Substitutions in a minibinder against a Bacillaceae ABC transporter

The target was an ABC transporter from Bacillaceae, possibly a single domain of it.

Target sequence: MVEQKLLNIFENWEAELDQNEWYFRESFEELTEGLSAEEAFNAIPKICSVILKLNNSFLIGETIDFLHEIYNVADTTEIHSFLHEHLDEIQKHINQYSDDFGKNAFNGFKELIRLY

Starting minibinder sequence: MINLDSLSREQRLLLKRFAQRVVAAFKFIRRKARKRGNDDFEEVAELALSELGDDFELYAAYLGMSVDDLVEYVREKIEELQ

Everything said here about structures and binding outcomes came from computed predictions rather than measurements.

Round 1 changed the binder's R to Y at position 17, K to E at 27 and F to I at 28 in helix 1, and D to E at 55 in helix 2, a combination predicted to be damaging. Originally, R17 formed a salt bridge with target D65, K27 grazed target N72, F28 lay against target T77, L112 and I113, and D55 hydrogen-bonded to target N104. The variant could not be placed reliably, and no single substitution could be blamed.

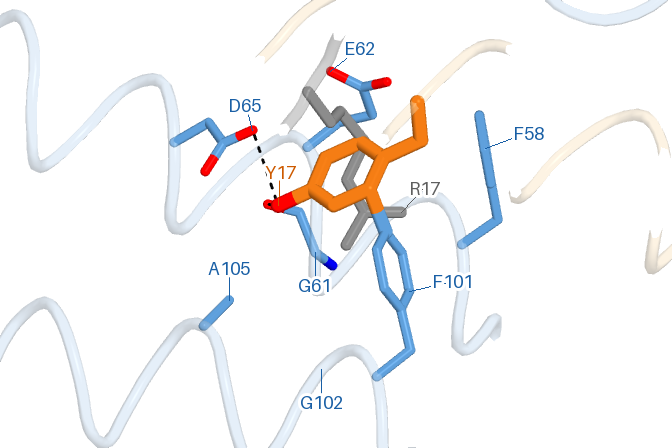
R to Y at position 17 near target E62 and D65, with the old side chain gray, the new one orange and target residues blue. Each close-up shows one of several predicted models, with close polar atoms joined by dashes; the description keeps to bonds found in a majority of the models.

Round 2 returned to the starting design with S to A at loop position 6, R to K at 9 and A to R at 25 in helix 1, and Y to F at 62 in helix 2. The prediction was damaging. Position 6 stayed clear of the target. K9 kept the salt bridge to target D18 but lost arginine's hydrogen bond to the target L17 backbone, and F62 left target F101. The new arginine hydrogen-bonded to target N72, but the binder moved and its R17 lost target D65.

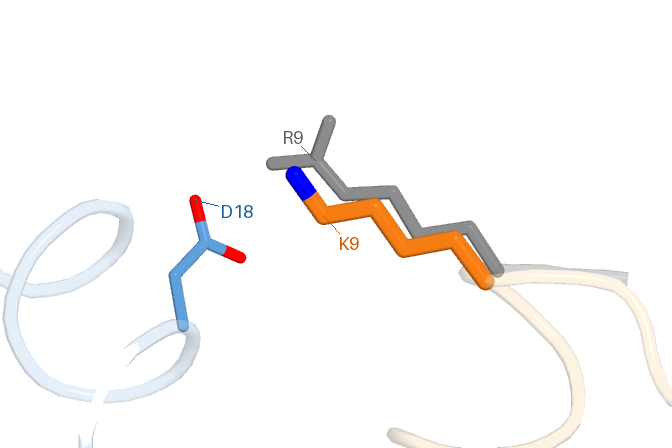
R to K at position 9 beside target D18, with the old binder overlaid on the new pose.

In round 3, K to E at position 35 of helix 1 was predicted to be tolerated, though it was not kept. Both side chains only brushed target T77, suggesting that charge mattered little at this edge.

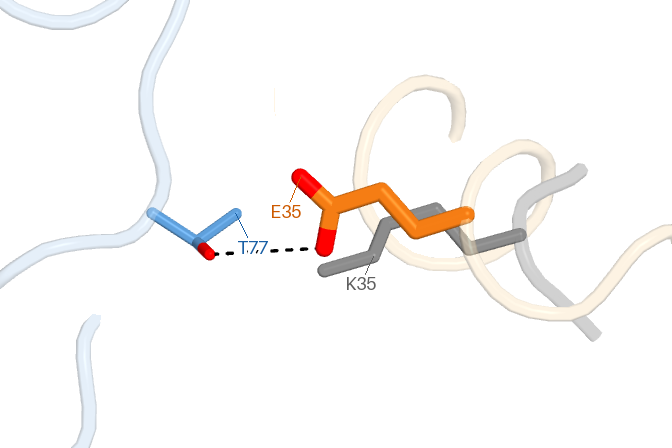
K to E at position 35 beside target T77.

Round 4 tried R to Y at position 17 alone, which was predicted to be severely damaging. Arginine had stretched across target G61 and E62 to pair with D65, whereas the tyrosine variant had no dependable placement. A neutral, rigid ring probably could not replace a long positive side chain on this acidic patch.

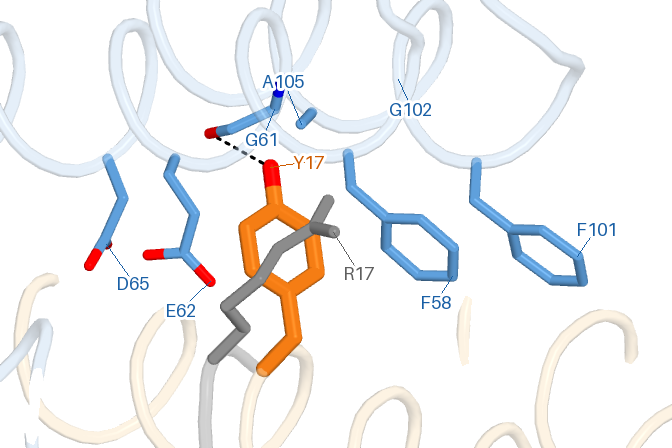
R to Y at position 17 among target F58, G61, E62 and D65.

Round 5 paired R to N at position 17 with A to L at 25, and the model rated this severely damaging. Binder A25 had only skimmed target H68 and L112, and the variant's placement was uncertain. Asparagine, like tyrosine, lacks the charge to pair with target D65, although leucine may have contributed too.

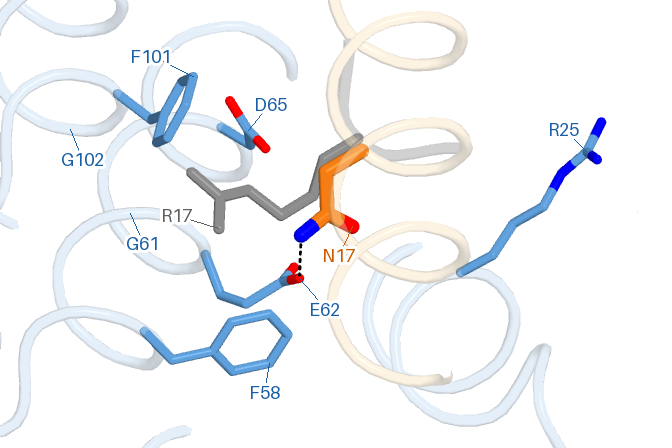
R to N at position 17 near target G61, E62 and D65.

For round 6, R to V at position 21 of helix 1 was predicted to be damaging. Arginine had hydrogen-bonded to the target N104 backbone and rested against A105; with valine, no trustworthy arrangement emerged. Valine's short, nonpolar side chain cannot make that bond and is also less suited to a helix.

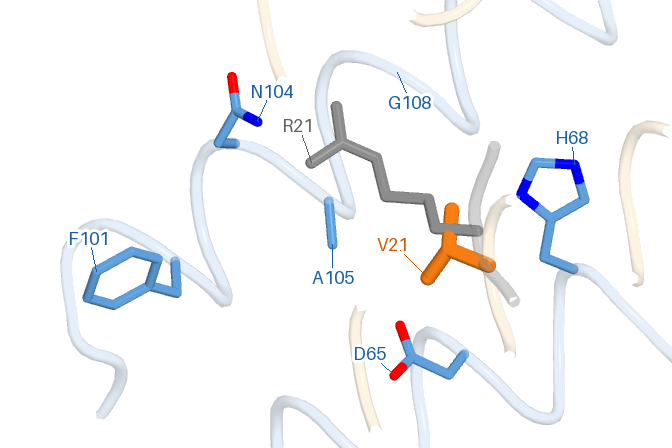
R to V at position 21 near target D65, N104 and A105.

Round 7 substituted L to F at position 13 of helix 1, with a damaging predicted effect. Phenylalanine retained leucine's contacts with target L17 and F58 but lost E21, and the binder's Q20 and R31 lost hydrogen bonds to target E69 and N72. The stiff ring may have disturbed how the helix lay.

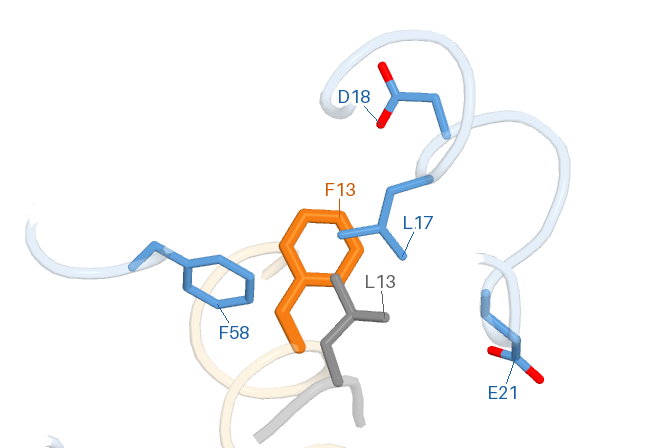
L to F at position 13 among target L17, E21 and F58.

Round 8 combined L to Y at position 14 of helix 1 with D to S at 54 of helix 2. The pair was predicted to be advantageous and became the running best. Leucine had touched target F101; tyrosine also reached F58 and hydrogen-bonded to D99, its ring suiting the aromatic pair and its hydroxyl the acid. The binder resettled, bringing its L13 against target W13 and its R9 to target E14. Position 54 made no lasting contact, so tyrosine was the likelier cause, though it was not tested alone.

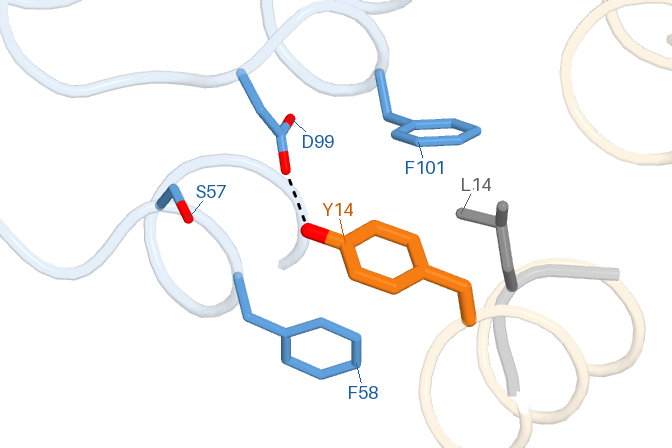
L to Y at position 14 among target F58, D99 and F101.

In round 9, K to E at position 16 of helix 1 came out as damaging in the prediction. Lysine had lain against target L17 and E21, hydrogen-bonding to the L17 backbone. Glutamate instead met target W22 and R25, and the repositioned binder lost its contacts with target W13 and E14. Despite a new salt bridge to target R25, an acid probably fitted poorly so near target E21.

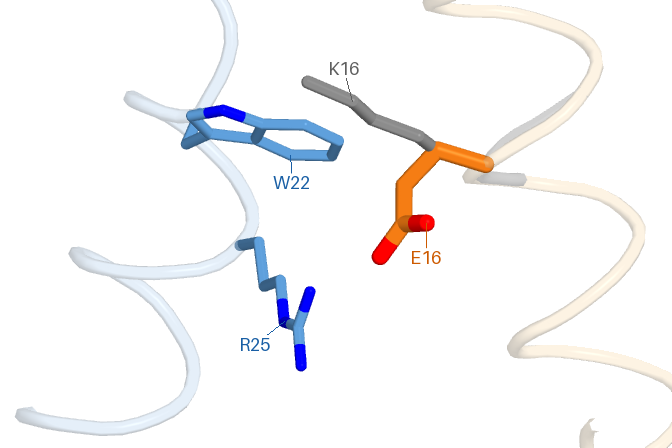
K to E at position 16 near target W22 and R25, with the old binder overlaid on the new pose.

Round 10 made Y to R at position 14, A to V at 19 and F to Y at 28 in helix 1, plus A to L at 45 in helix 2. Severe damage was predicted. R14 still touched target F58 and F101 and formed a salt bridge with D99, V19 leaned more closely on target W22, Y28 stayed against target N72, and L45 remained outside the interface. These contacts did not explain so large a decline.

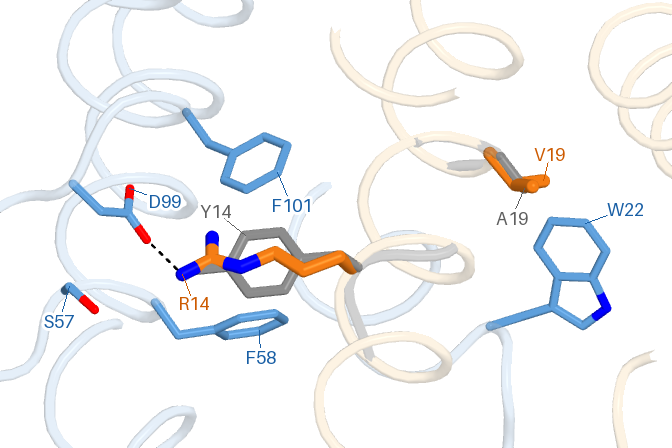
Y to R at position 14 and A to V at 19, with target W22, F58, D99 and F101.

Round 11 changed only A to Q at position 19, which was predicted to be strongly advantageous and joined the running best. Alanine had scarcely reached target W22, whereas glutamine lay against it and hydrogen-bonded to target E21. The binder's Q20 also traded backbone bonds for hydrogen bonds to target R25 and E62. Length and a polar tip, both lacking in alanine and valine, probably suited this target loop.

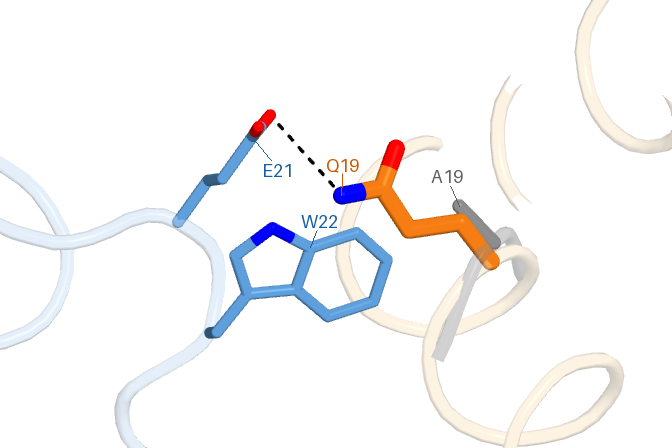
A to Q at position 19 beside target E21 and W22.

Round 12 brought R to D at position 9, L to I at 13 and F to R at 28, with K to R at 77 in helix 3; together they were predicted to be damaging. I13, R28 and R77 preserved their predecessors' contacts, including the salt bridge from position 77 to target E21. D9 lost arginine's salt bridges to target E14 and D18, making that charge reversal the leading suspect.

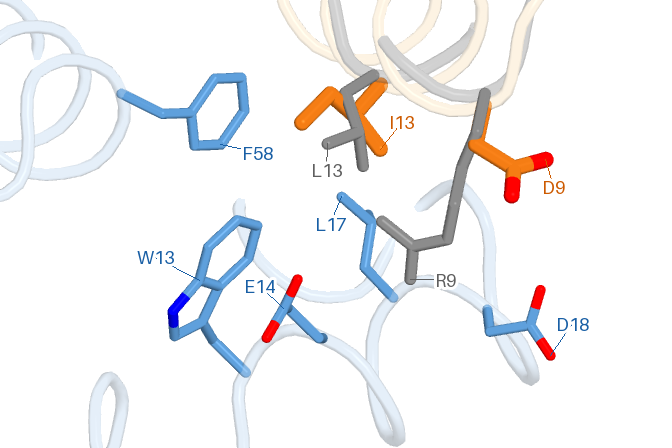
L to I at position 13 and R to D at 9, with target W13, E14, L17, D18 and F58.

Round 13 tested K to R at position 16, R to L at 21, F to I at 28 and, in helix 2, E to Q at 51. The computed outcome was damaging. R16 exchanged a hydrogen bond to the target L17 backbone for a salt bridge to target E21, I28 still touched target N72, and Q51 stayed away. Binder R21 had by now paired with target D65, and leucine kept the contact without the salt bridge, a plausible cost.

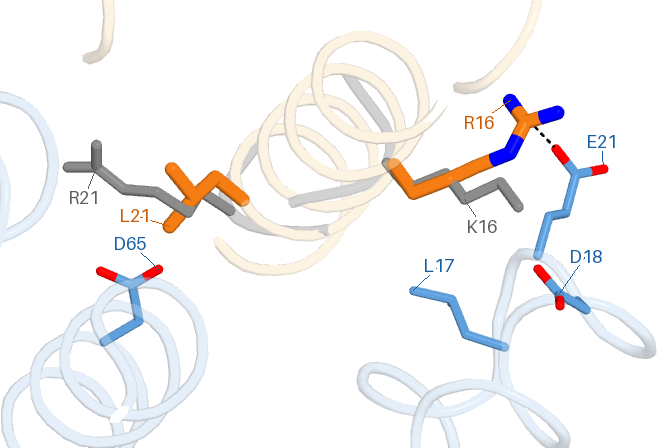
K to R at position 16 and R to L at 21, with target L17, E21 and D65.

In round 14, L to R at position 13, K to Y at 16, A to R at 25 and F to H at 28 were jointly predicted to be advantageous, and all entered the running best. R13 kept leucine's contacts with target W13, L17 and F58 while adding salt bridges to E14 and D18. Arginine's hydrocarbon stem and charged tip seemed suited to that mixed surface. Y16 lay against target L17 and E21 without lysine's hydrogen bond, binder R25 newly reached target H68, and H28 stayed against target N72. Individual credit could not be assigned.

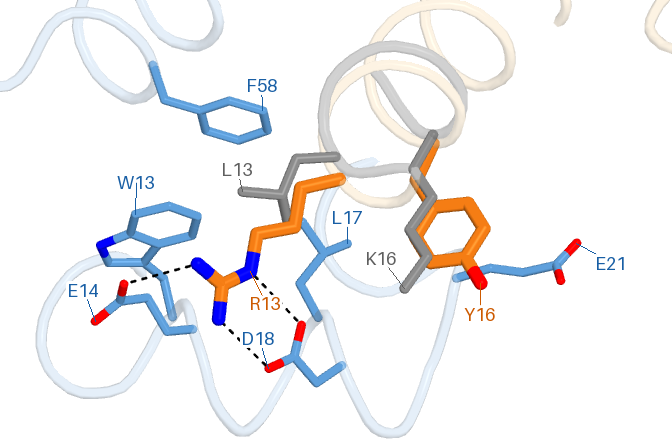
L to R at position 13 and K to Y at 16, with target W13, E14, L17, D18, E21 and F58.

Round 15 introduced R to S at position 13 and Q to N at 20 in helix 1, and D to S at 55 and L to M at 58 in helix 2. This set was predicted to be severely damaging. S13 retained only target F58, and N20 lost glutamine's hydrogen bonds to target R25 and E62, bonding to the target E21 backbone instead. S55 gained a hydrogen bond to target N104, while M58 matched leucine's contacts. The shortened side chains at 13 and 20 were probably responsible.

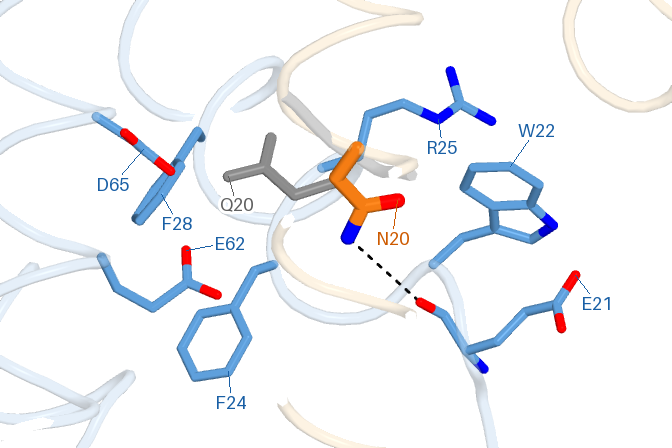
Q to N at position 20 among target E21, W22, R25 and E62.

For round 16, the substitutions were Y to F at position 16, R to E at 25, K to E at 27 and L to I at 58, and the prediction was damaging. F16 kept tyrosine's contacts, but E25 largely withdrew from target H68. I58 held target F101 and N104 while losing D100. Binder K27 had paired with target E29; glutamate paired with target R25 instead but sat near E29, where repulsion was possible. The cost may have been shared.

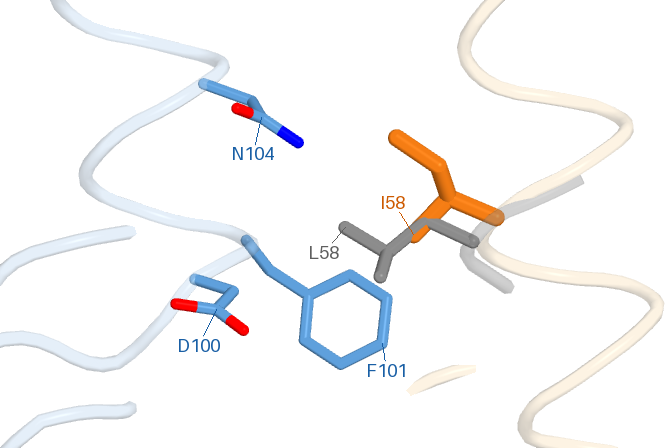
L to I at position 58 beside target D100, F101 and N104.

Round 17 took Q to H at position 20 and I to F at 29 in helix 1. These were predicted to be tolerated and were not carried forward. Histidine, which can both donate and accept hydrogen bonds, preserved glutamine's links to target R25 and E62 and added contacts with target W22 and F24. Position 29 stayed off the target.

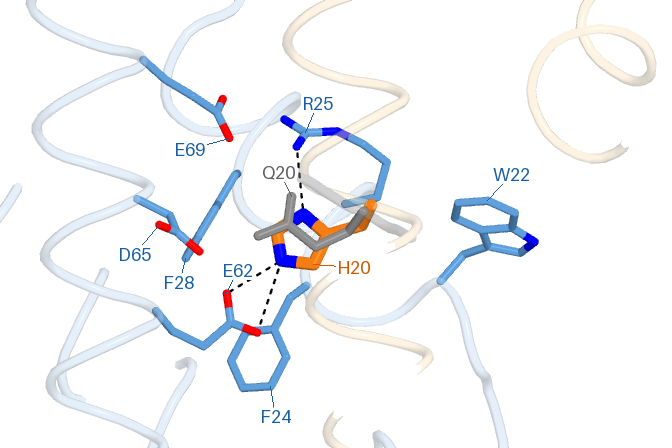
Q to H at position 20 among target W22, F24, R25, F28 and E62.

In round 18, A to D at position 61 of helix 2 was predicted to be tolerated, leaving the running best unchanged. Neither residue engaged the target, which probably explained why the added charge made little difference.

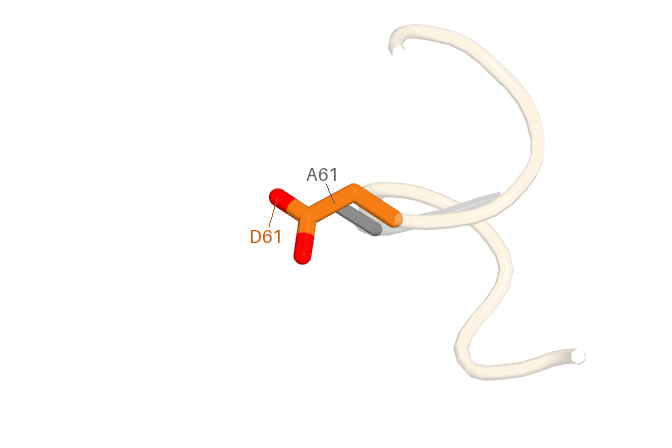
A to D at position 61, with no target residue near enough to draw.

Round 19 combined Y to M at position 16 with Q to M at 20, a pair predicted to be severely damaging. M16 left target L17, touching E21 and W22, while M20 lay against target W22 and R25 without glutamine's hydrogen bonds. The binder slid, pulling its R13 off target W13 and E14. Losing the polar group at 20 was a plausible cause, though it was not isolated.

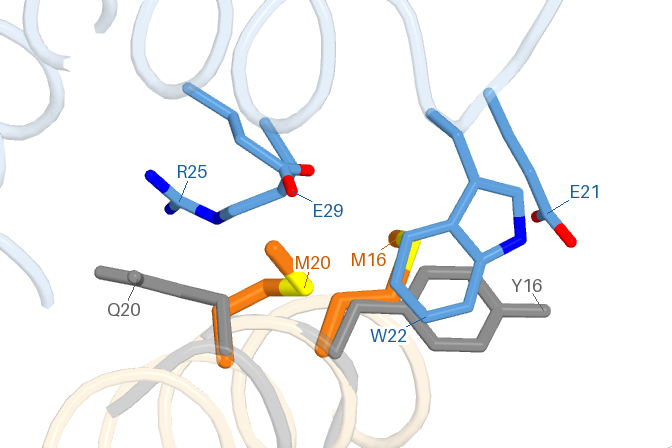
Q to M at position 20 and Y to M at 16, with target E21, W22, R25 and E29 and the old binder overlaid on the new pose.

The best design overall came from round 14 and carried the substitutions of rounds 8, 11 and 14. It was predicted to be far better than the start, with a confidently modelled interface.

Final minibinder sequence: MINLDSLSREQRRYLYRFQQRVVARFKHIRRKARKRGNDDFEEVAELALSELGSDFELYAAYLGMSVDDLVEYVREKIEELQ

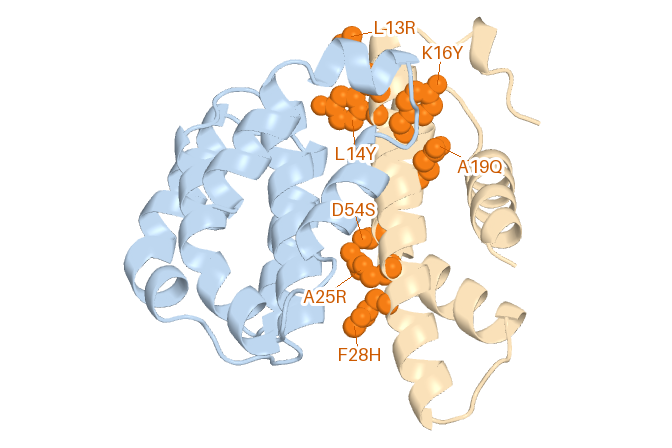
The final complex, with the target pale blue, the binder pale orange and side chains that differ from the start as orange spheres.

The predictions favored long positive side chains along helix 1, facing the target's acids: binder R9 and R13 toward target E14 and D18, and binder R17 and R21 toward target D65. Binder K27 and K77 added salt bridges to target E29 and E21. Target F58 and F101 favored aromatic or hydrophobic partners, supplied by binder Y14, L58, Y59 and Y62, with Y14 also bonding to target D99. Binder Y16 covered target L17 and E21. Glutamine was favored at position 19, beside target E21 and W22, and glutamine or histidine at 20, linking target R25 and E62.

The predictions most clearly disfavored tyrosine at 17, valine at 21, phenylalanine at 13 and glutamate at 16. Combined substitutions also argued, less directly, against an acid at 9, serine at 13, asparagine at 17, and a shorter or nonpolar side chain at 20. Peripheral positions 29, 35 and 61 tolerated the changes tried but offered no predicted gain.